User: The target is a bacterial VRR-NUC domain-containing protein: MSGRSSRIKGAVGERKTAKELDERCPDHIKVKRGIGQARAGNEVPDVDGIDCLWPEVKTQKRANMRGAYRQAEEAAPPGRIPLAIIRDTGKTPLVVMSWKDWLDLWQEYWETRQL

The starting nanobody, numbered sequentially along its chain, is: QLQLQESGPGLVKPSETLSLTCTVSGGSVRTKGYFWGWIRQPPGKGLEWIGHIGYFGFTNYNPSLENRVTISVDTSKNQFSLKLSSVTAADTAVYYCARRDRSTGELLHRGQGTLVTVSS

Predicted complex (target, then binder):
């Protein structure tokens, strides 16, 4: 697959992922493709709008899931949870996050409901 | 030393939205293990829990208010906020922002409170 075709496919995957997340957030949270501004030199995640997360989207045909997570982990600033969103063509999209972060999320889900 | 300070208008007209901000200092709103929330005390009444939000953004709201309440976090300003829509005189109260221990529910820190009056 050419480099140009890869970039277009990546942008389509990012847009779809952003739409799916935005539709599942409350109205006051707006989720969109990350379009970084170079003014301050700050990077943004591939999908931007969720304060605690750093979603990175991989649309390669046979994504290396551990490699994709590692790239997200390396890109994420402190305080934001790295996520790798794997969108292989024709397959169920997957999310990869650390087991520790998943357990923290699960614990908060239940503890939020107990109060 | 963690400090919480409420800010926002003290007077809100009926049917409008009450909007308050809690500024966190001496610590970060992006800290795991806590809930960030709001409680209120109407005149002559006891404390009423409004709701809270966790690190991952899970919220829990008082069922009597839940259709009107939004709690959110702004990490860049180290703040969290309350919006209560469609207010009536019954929403007149002293409003407090608070931090609770996520695992025990214990109230760890509370702001000084701000009076919000709903009146024409």
């Amino acid at each position: 697959m050419s480099g140009r075709s890869s970039r277009i496919k990546g942008a389509v995957g990012e847009r779809k992922t952003a739409k799916e997340l935005d539709e599942r957030c409350p109205d006051h949270i707006k989720v969109k493709r990350g379009i970084g501004q170079a003014r301050a030199g700050n990077e943004v995640p591939d999908v931007d709008g969720i304060d605690c997360l750093w979603p990175e989207v991989k649309t390669q045909k046979r994504a290396n899931m551990r490699g994709a997570y590692r790239q997200a982990e390396e890109a994420a600033p402190p305080g934001r949870i790295p996520l790798a969103i794997i969108r292989d063509t024709g397959k169920t999209p997957l999310v990869v996050m650390s087991w520790k972060d998943w357990l923290d999320l699960w614990q908060e889900y239940w503890e939020t409901r107990q109060l | 030393q963690l400090q919480l300070q409420e800010s926002g208008p003290g007077l809100v007209k009926p049917s409008e939205t009450l909007s308050l901000t809690c500024t966190v200092s001496g610590g970060s709103v992006r800290t795991k293990g806590y809930f960030w929330g709001w409680i209120r005390q109407p005149p002559g009444k006891g404390l009423e829990w409004i709701g809270h939000i966790g690190y991952f953004g899970f919220t829990n709201y008082n069922p009597s208010l839940e259709n009107r309440v939004t709690i959110s976090v702004d990490t860049s300003k180290n703040q969290f906020s309350l919006k209560l829509s469609s207010v009536t005189a019954a929403d007149t109260a002293v409003y407090y922002c608070a931090r609770r221990d996520r695992s025990t529910g214990e109230l760890l820190h509370r702001g000084q409170g701000t009076l919000v009056t709903v009146s024409s």

Reply: All structures and outcomes here are predictions, with no binding measurements behind them.

User: What do the binder mutations Y55L and F58H do together?

Reply: In CDR2, Tyr55 touches target Ile81 and hydrogen-bonds to Glu108 and the Gly79 backbone. Binder Phe58 lies against the target's helical Leu105, Glu108, Tyr109 and Thr112. The candidate ranks far worse, with no reliable pose. Lost aromatic packing may be responsible, but neither mutation can be singled out.

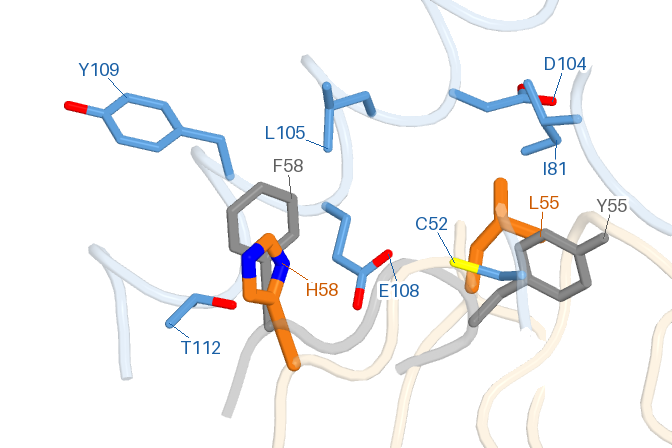
Y55L and F58H, with old side chains gray, new ones orange and target residues, including Ile81 and Tyr109, blue. These views use one predicted model apiece and draw its polar contacts as dashes; the discussion ignores those that don't recur across predictions.

User: How about F58Y with S103D?

Reply: Phe58 has those helix contacts, while Ser103 in CDR3 only grazes target Glu111. This pair ranks far worse than the start and cannot be placed confidently. The added hydroxyl may fit poorly, or the acidic helix may repel aspartate.

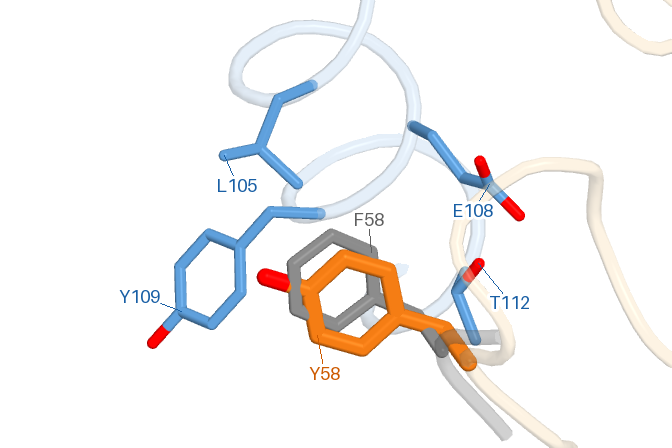
F58Y beside target Leu105, Glu108, Tyr109 and Thr112.

User: And F35K with F58L?

Reply: Phe35 in CDR1 covers target Glu111, Thr112 and Leu115, next to binder Phe58's patch. The ranking is again far worse, and the pose uncertain. Removing both rings probably costs nonpolar contact.

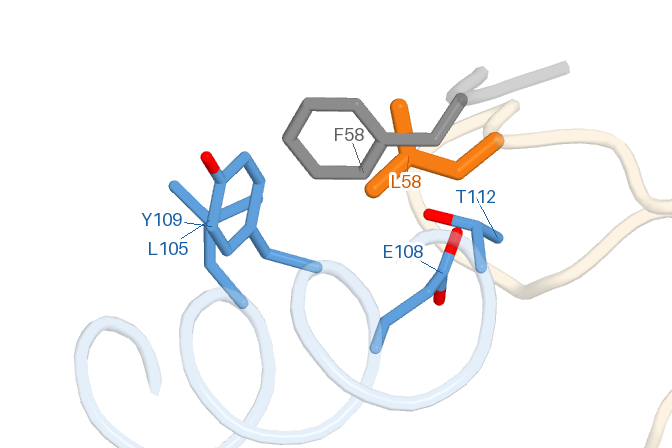
F58L with target Leu105, Glu108, Tyr109 and Thr112.

User: What happens with R30S and F35G?

Reply: Arg30 in CDR1 forms a salt bridge with target Asp51 and touches Cys52, while binder Phe35 covers the helix's end. The candidate ranks worse. Ser30 merely brushes target Gly79, and binder Gly35 makes no lasting contact. New salt bridges elsewhere apparently cannot offset the losses, which include other contacts with target Asp104, Thr112 and Leu115.

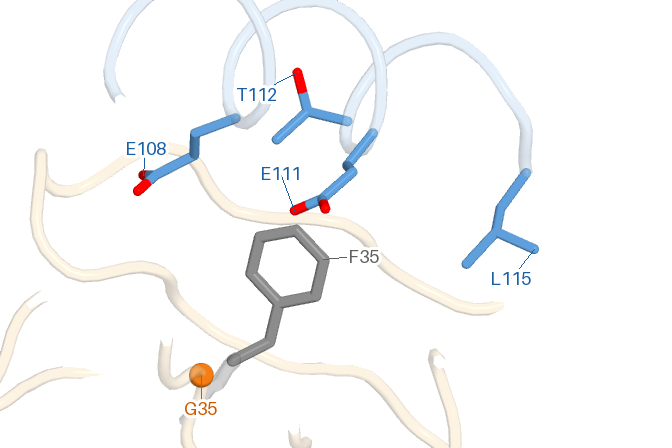
F35G near target Glu111, Thr112 and Leu115.

User: What about F56R with S103V?

Reply: Phe56 in CDR2 rests on target Asp104, Leu105 and Glu108, its backbone hydrogen-bonding to Glu108. Binder Ser103 is peripheral. This ranks far worse, without a dependable pose, so the start remains the working design. Despite the nearby acids, arginine may be a poor substitute for a ring against leucine, though the valine's effect is not separated.

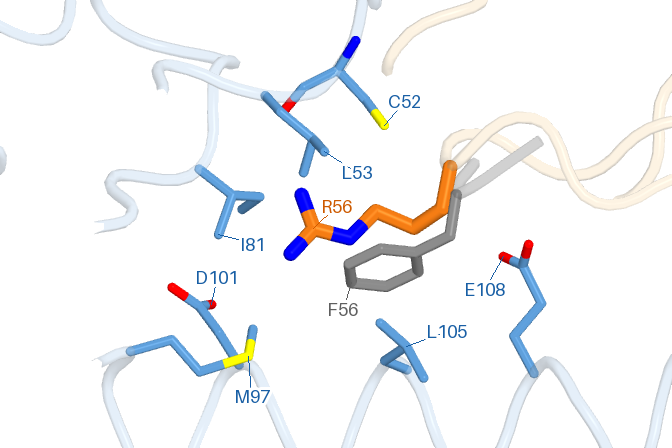
F56R laid onto the earlier design's pose, near target Ile81, Leu105 and Glu108.

User: And R30L alone?

Reply: This gives up Arg30's salt bridge to target Asp51, beside its Cys52 contact. It ranks better and becomes the working design. Leu30 nestles against both target residues, suggesting that nonpolar packing serves this loop at least as well as charge pairing. Elsewhere, binder Arg102 loses its bridge to target Glu108.

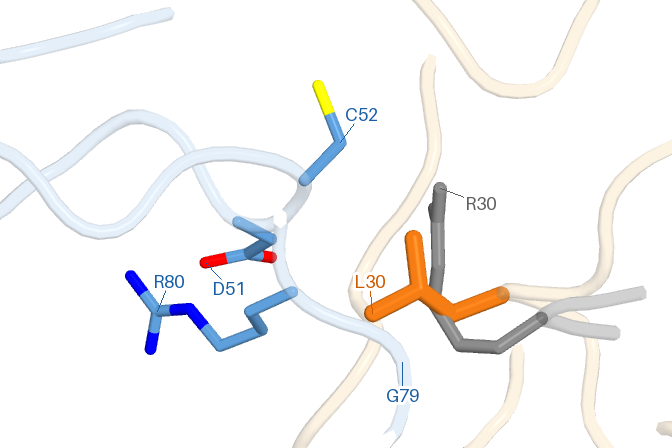
R30L beside target Asp51 and Cys52.

User: How do K32N and F58H fare?

Reply: Lys32 in CDR1 touches target Ile81 and pairs with Asp101 and Asp104, while binder Phe58 sits on the helix. The result ranks far worse than the working design, with no convincing placement. Lost charge pairing and a smaller, more polar ring are both plausible causes.

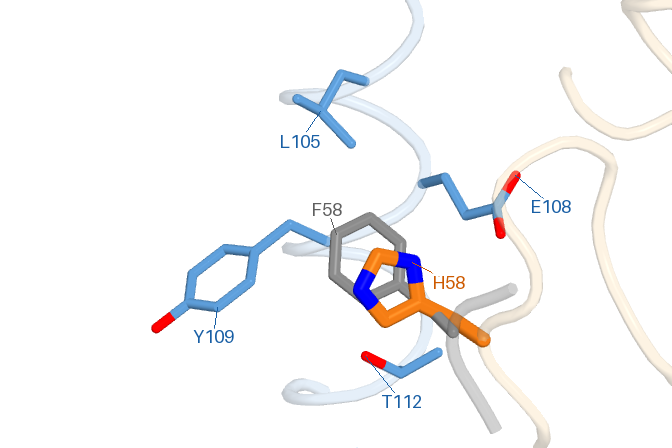
F58H near target Leu105, Glu108, Tyr109 and Thr112.

User: What does Y55F do?

Reply: Tyr55 now contacts target Cys52 and Ile81, with hydrogen bonds to Gly79 and Glu108. Removing its hydroxyl ranks worse, and the mutation is dropped. Phe55 retains the packing and its backbone bond to target Glu108, so the missing Gly79 bond may be the cost in this setting.

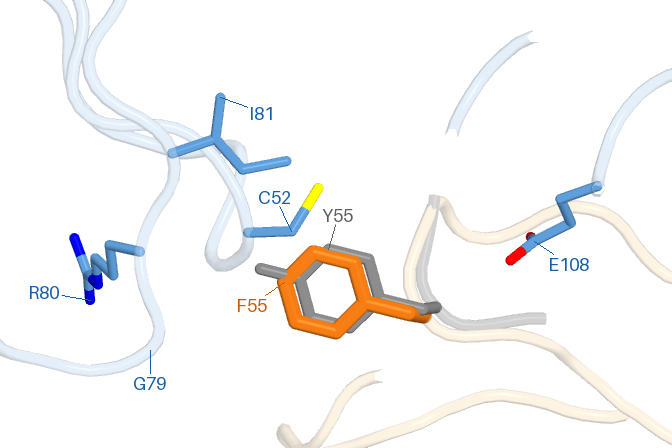
Y55F beside target Cys52, Gly79 and Ile81.

User: And Y55F with G57T?

Reply: Tyr55 starts with the same contacts, and neighboring Gly57 hardly reaches target Glu108. Together the mutations rank better, and both join the working design. Phe55 again lacks the bond to target Gly79, while binder Thr57 lightly touches target Cys52 and Glu108. Since Y55F alone ranks worse, threonine makes the difference here. Its faint contacts don't explain why, though it might restrain the loop.

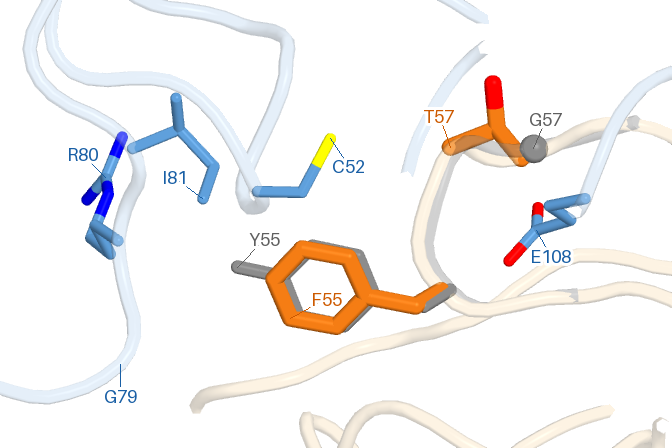
Y55F and G57T with target Cys52, Gly79, Ile81 and Glu108.

User: What about L30R with F55Y?

Reply: Leu30 and Phe55 both touch target Cys52, with the ring also against Ile81. Restoring the original residues ranks far worse, so neither is kept. Arg30 meets target Cys52 and Gly79 without regaining the Asp51 salt bridge, while binder Tyr55 recovers its bond to target Gly79. An unpaired charge may be costly, or tyrosine may suit the loop less once binder Thr57 is present.

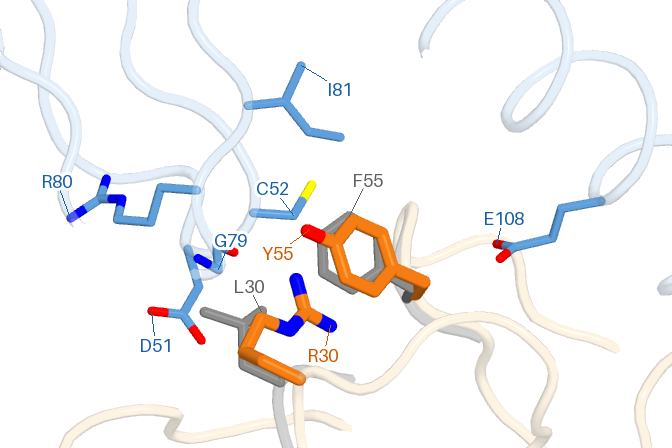
L30R and F55Y near target Asp51, Cys52, Gly79 and Ile81.

User: How about T59V and D101S?

Reply: Binder Thr59 skims target Thr112, and the binder's Asp101, in CDR3, has no persistent partner. The ranking is about the same, and the working design stands. Val59 stays marginal and Ser101 stays unengaged, which probably explains why.

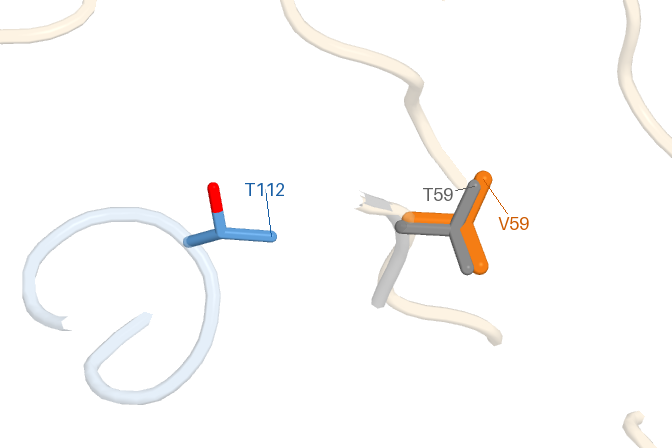
T59V beside target Thr112.

User: And F35K with F56N?

Reply: Phe35 currently touches target Glu111 and Thr112, while binder Phe56 spans target Ile81, Asp104, Leu105 and Glu108. This candidate ranks far worse, and no trustworthy pose emerges. Polar side chains presumably cannot replace the broad packing of the two rings.

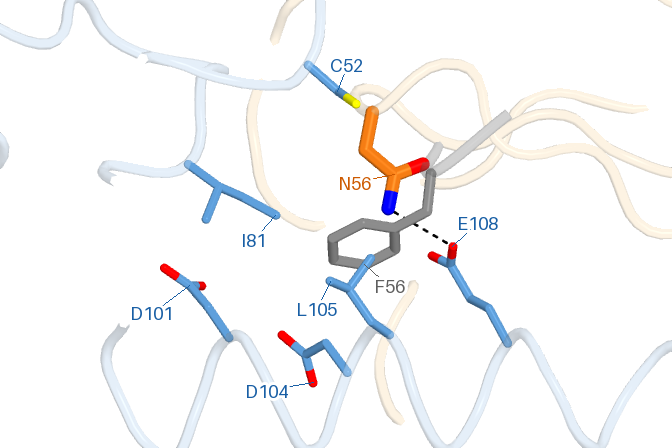
F56N with target Ile81, Asp104, Leu105 and Glu108.

User: What happens with F56A and T59G?

Reply: Phe56 fills that same patch, and Thr59 just reaches target Thr112. The pair ranks far worse. Ala56 keeps only the backbone bond to target Glu108, binder Gly59 remains peripheral, and binder Phe55 picks up contacts with target Asp104, Leu105 and Glu108. The neighboring ring apparently cannot compensate, although glycine may also loosen the loop.

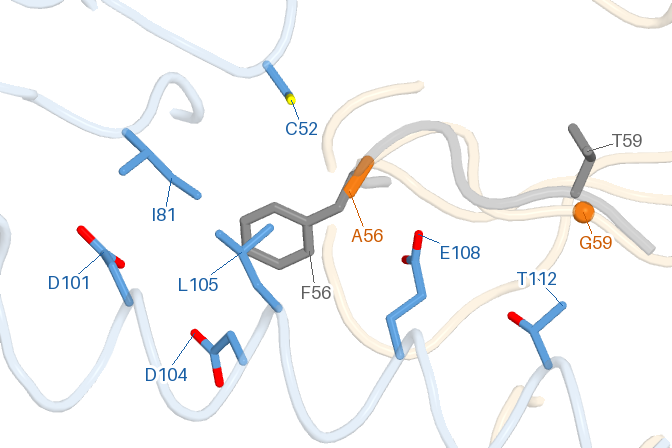
F56A and T59G near target Asp104, Leu105, Glu108 and Thr112.

User: How do H52L and G54A fare?

Reply: In CDR2, His52 hydrogen-bonds to the target's Thr112 backbone, and binder Gly54 grazes target Glu108. The candidate ranks better and becomes the working design. Leu52 now leans on target Leu115, and binder Ala54 on target Glu108. Added nonpolar contact is a likely reason, but either mutation or both could be responsible.

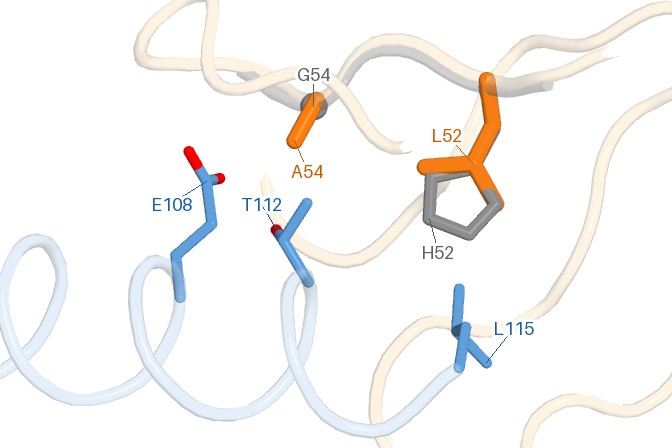
H52L and G54A beside target Glu108, Thr112 and Leu115.

User: What about T57K with R102D?

Reply: Thr57 brushes target Cys52 and Glu108, while Arg102 in CDR3 forms salt bridges with target Glu108 and Glu111. This ranks about level and is not carried forward. Binder Asp102 loses steady contact, but Lys57 pairs with target Asp51 and touches Cys52. The gain may offset the loss, or neither may matter much.

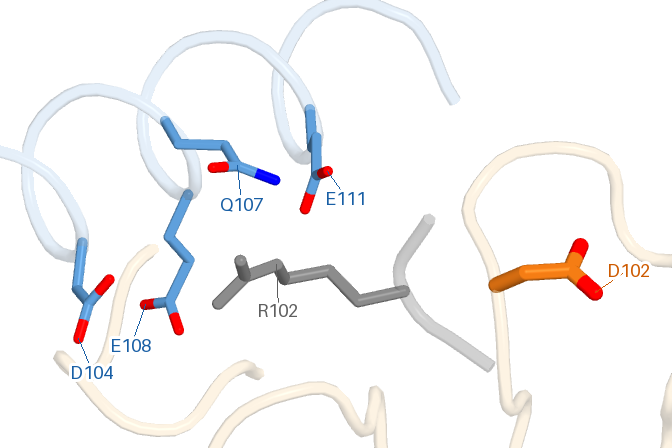
R102D near target Asp104, Gln107, Glu108 and Glu111.

User: And F56Y?

Reply: Phe56 now contacts target Leu53, Ile81, Asp104, Leu105 and Glu108. Tyrosine ranks about the same, so phenylalanine stays. Tyr56 keeps most of the packing, loses target Leu53, and adds hydrogen bonds to target Asp104 and the Asp101 backbone. The ring seems to be what counts, with the new bonds perhaps only repaying the cost of taking a hydroxyl out of water.

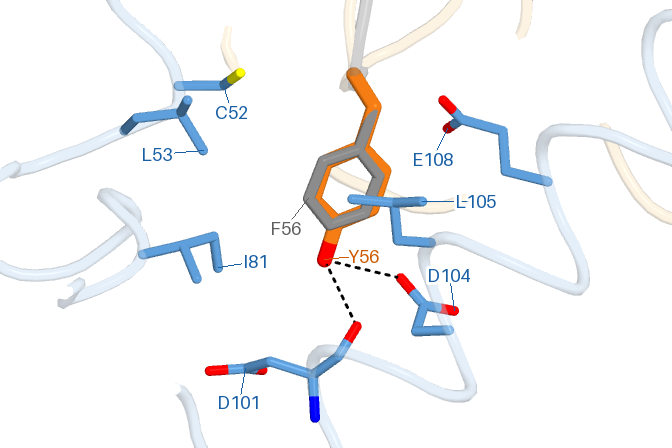
F56Y with target Leu53, Ile81, Asp101 and Asp104.

User: Which design is best overall?

Reply: The one carrying R30L, H52L, G54A, Y55F and G57T ranks far better than the start and has a confidently predicted interface: QLQLQESGPGLVKPSETLSLTCTVSGGSVLTKGYFWGWIRQPPGKGLEWIGLIAFFTFTNYNPSLENRVTISVDTSKNQFSLKLSSVTAADTAVYYCARRDRSTGELLHRGQGTLVTVSS

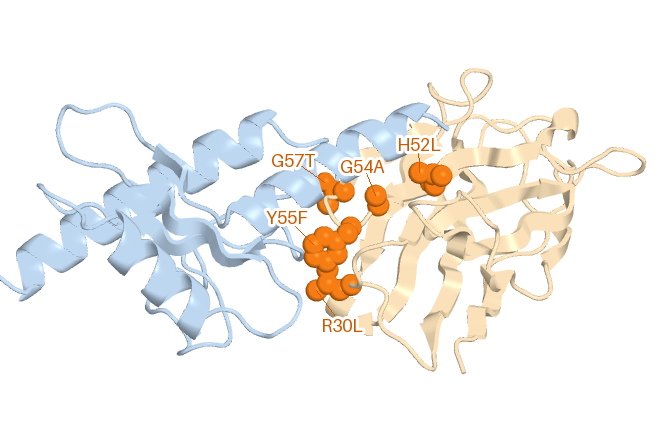
The whole final complex, with the target pale blue, the binder pale orange and side chains that differ from the start as orange spheres.

User: What does this target want from a binder?

Reply: The predictions favor aromatic CDR2 side chains against the target helix around Leu105 and Glu108 and the adjacent Ile81. Binder position 56 takes phenylalanine or tyrosine. Phenylalanine also looks preferable at 58 and at 35 in CDR1, although every replacement there comes with a second mutation.

Around this core, they favor binder Leu30 against target Cys52, binder Phe55 when accompanied by Thr57, and the binder pair Leu52 and Ala54 against target Leu115 and Glu108. Binder Lys32 and Arg102 complement the helix's acids, though Arg102 can be replaced when Lys57 comes in, and binder positions 59 and 101 appear to tolerate modest changes. Above all, the predictions argue against trading the rings at binder positions 35, 56 and 58 for small or charged side chains, even on this acidic surface.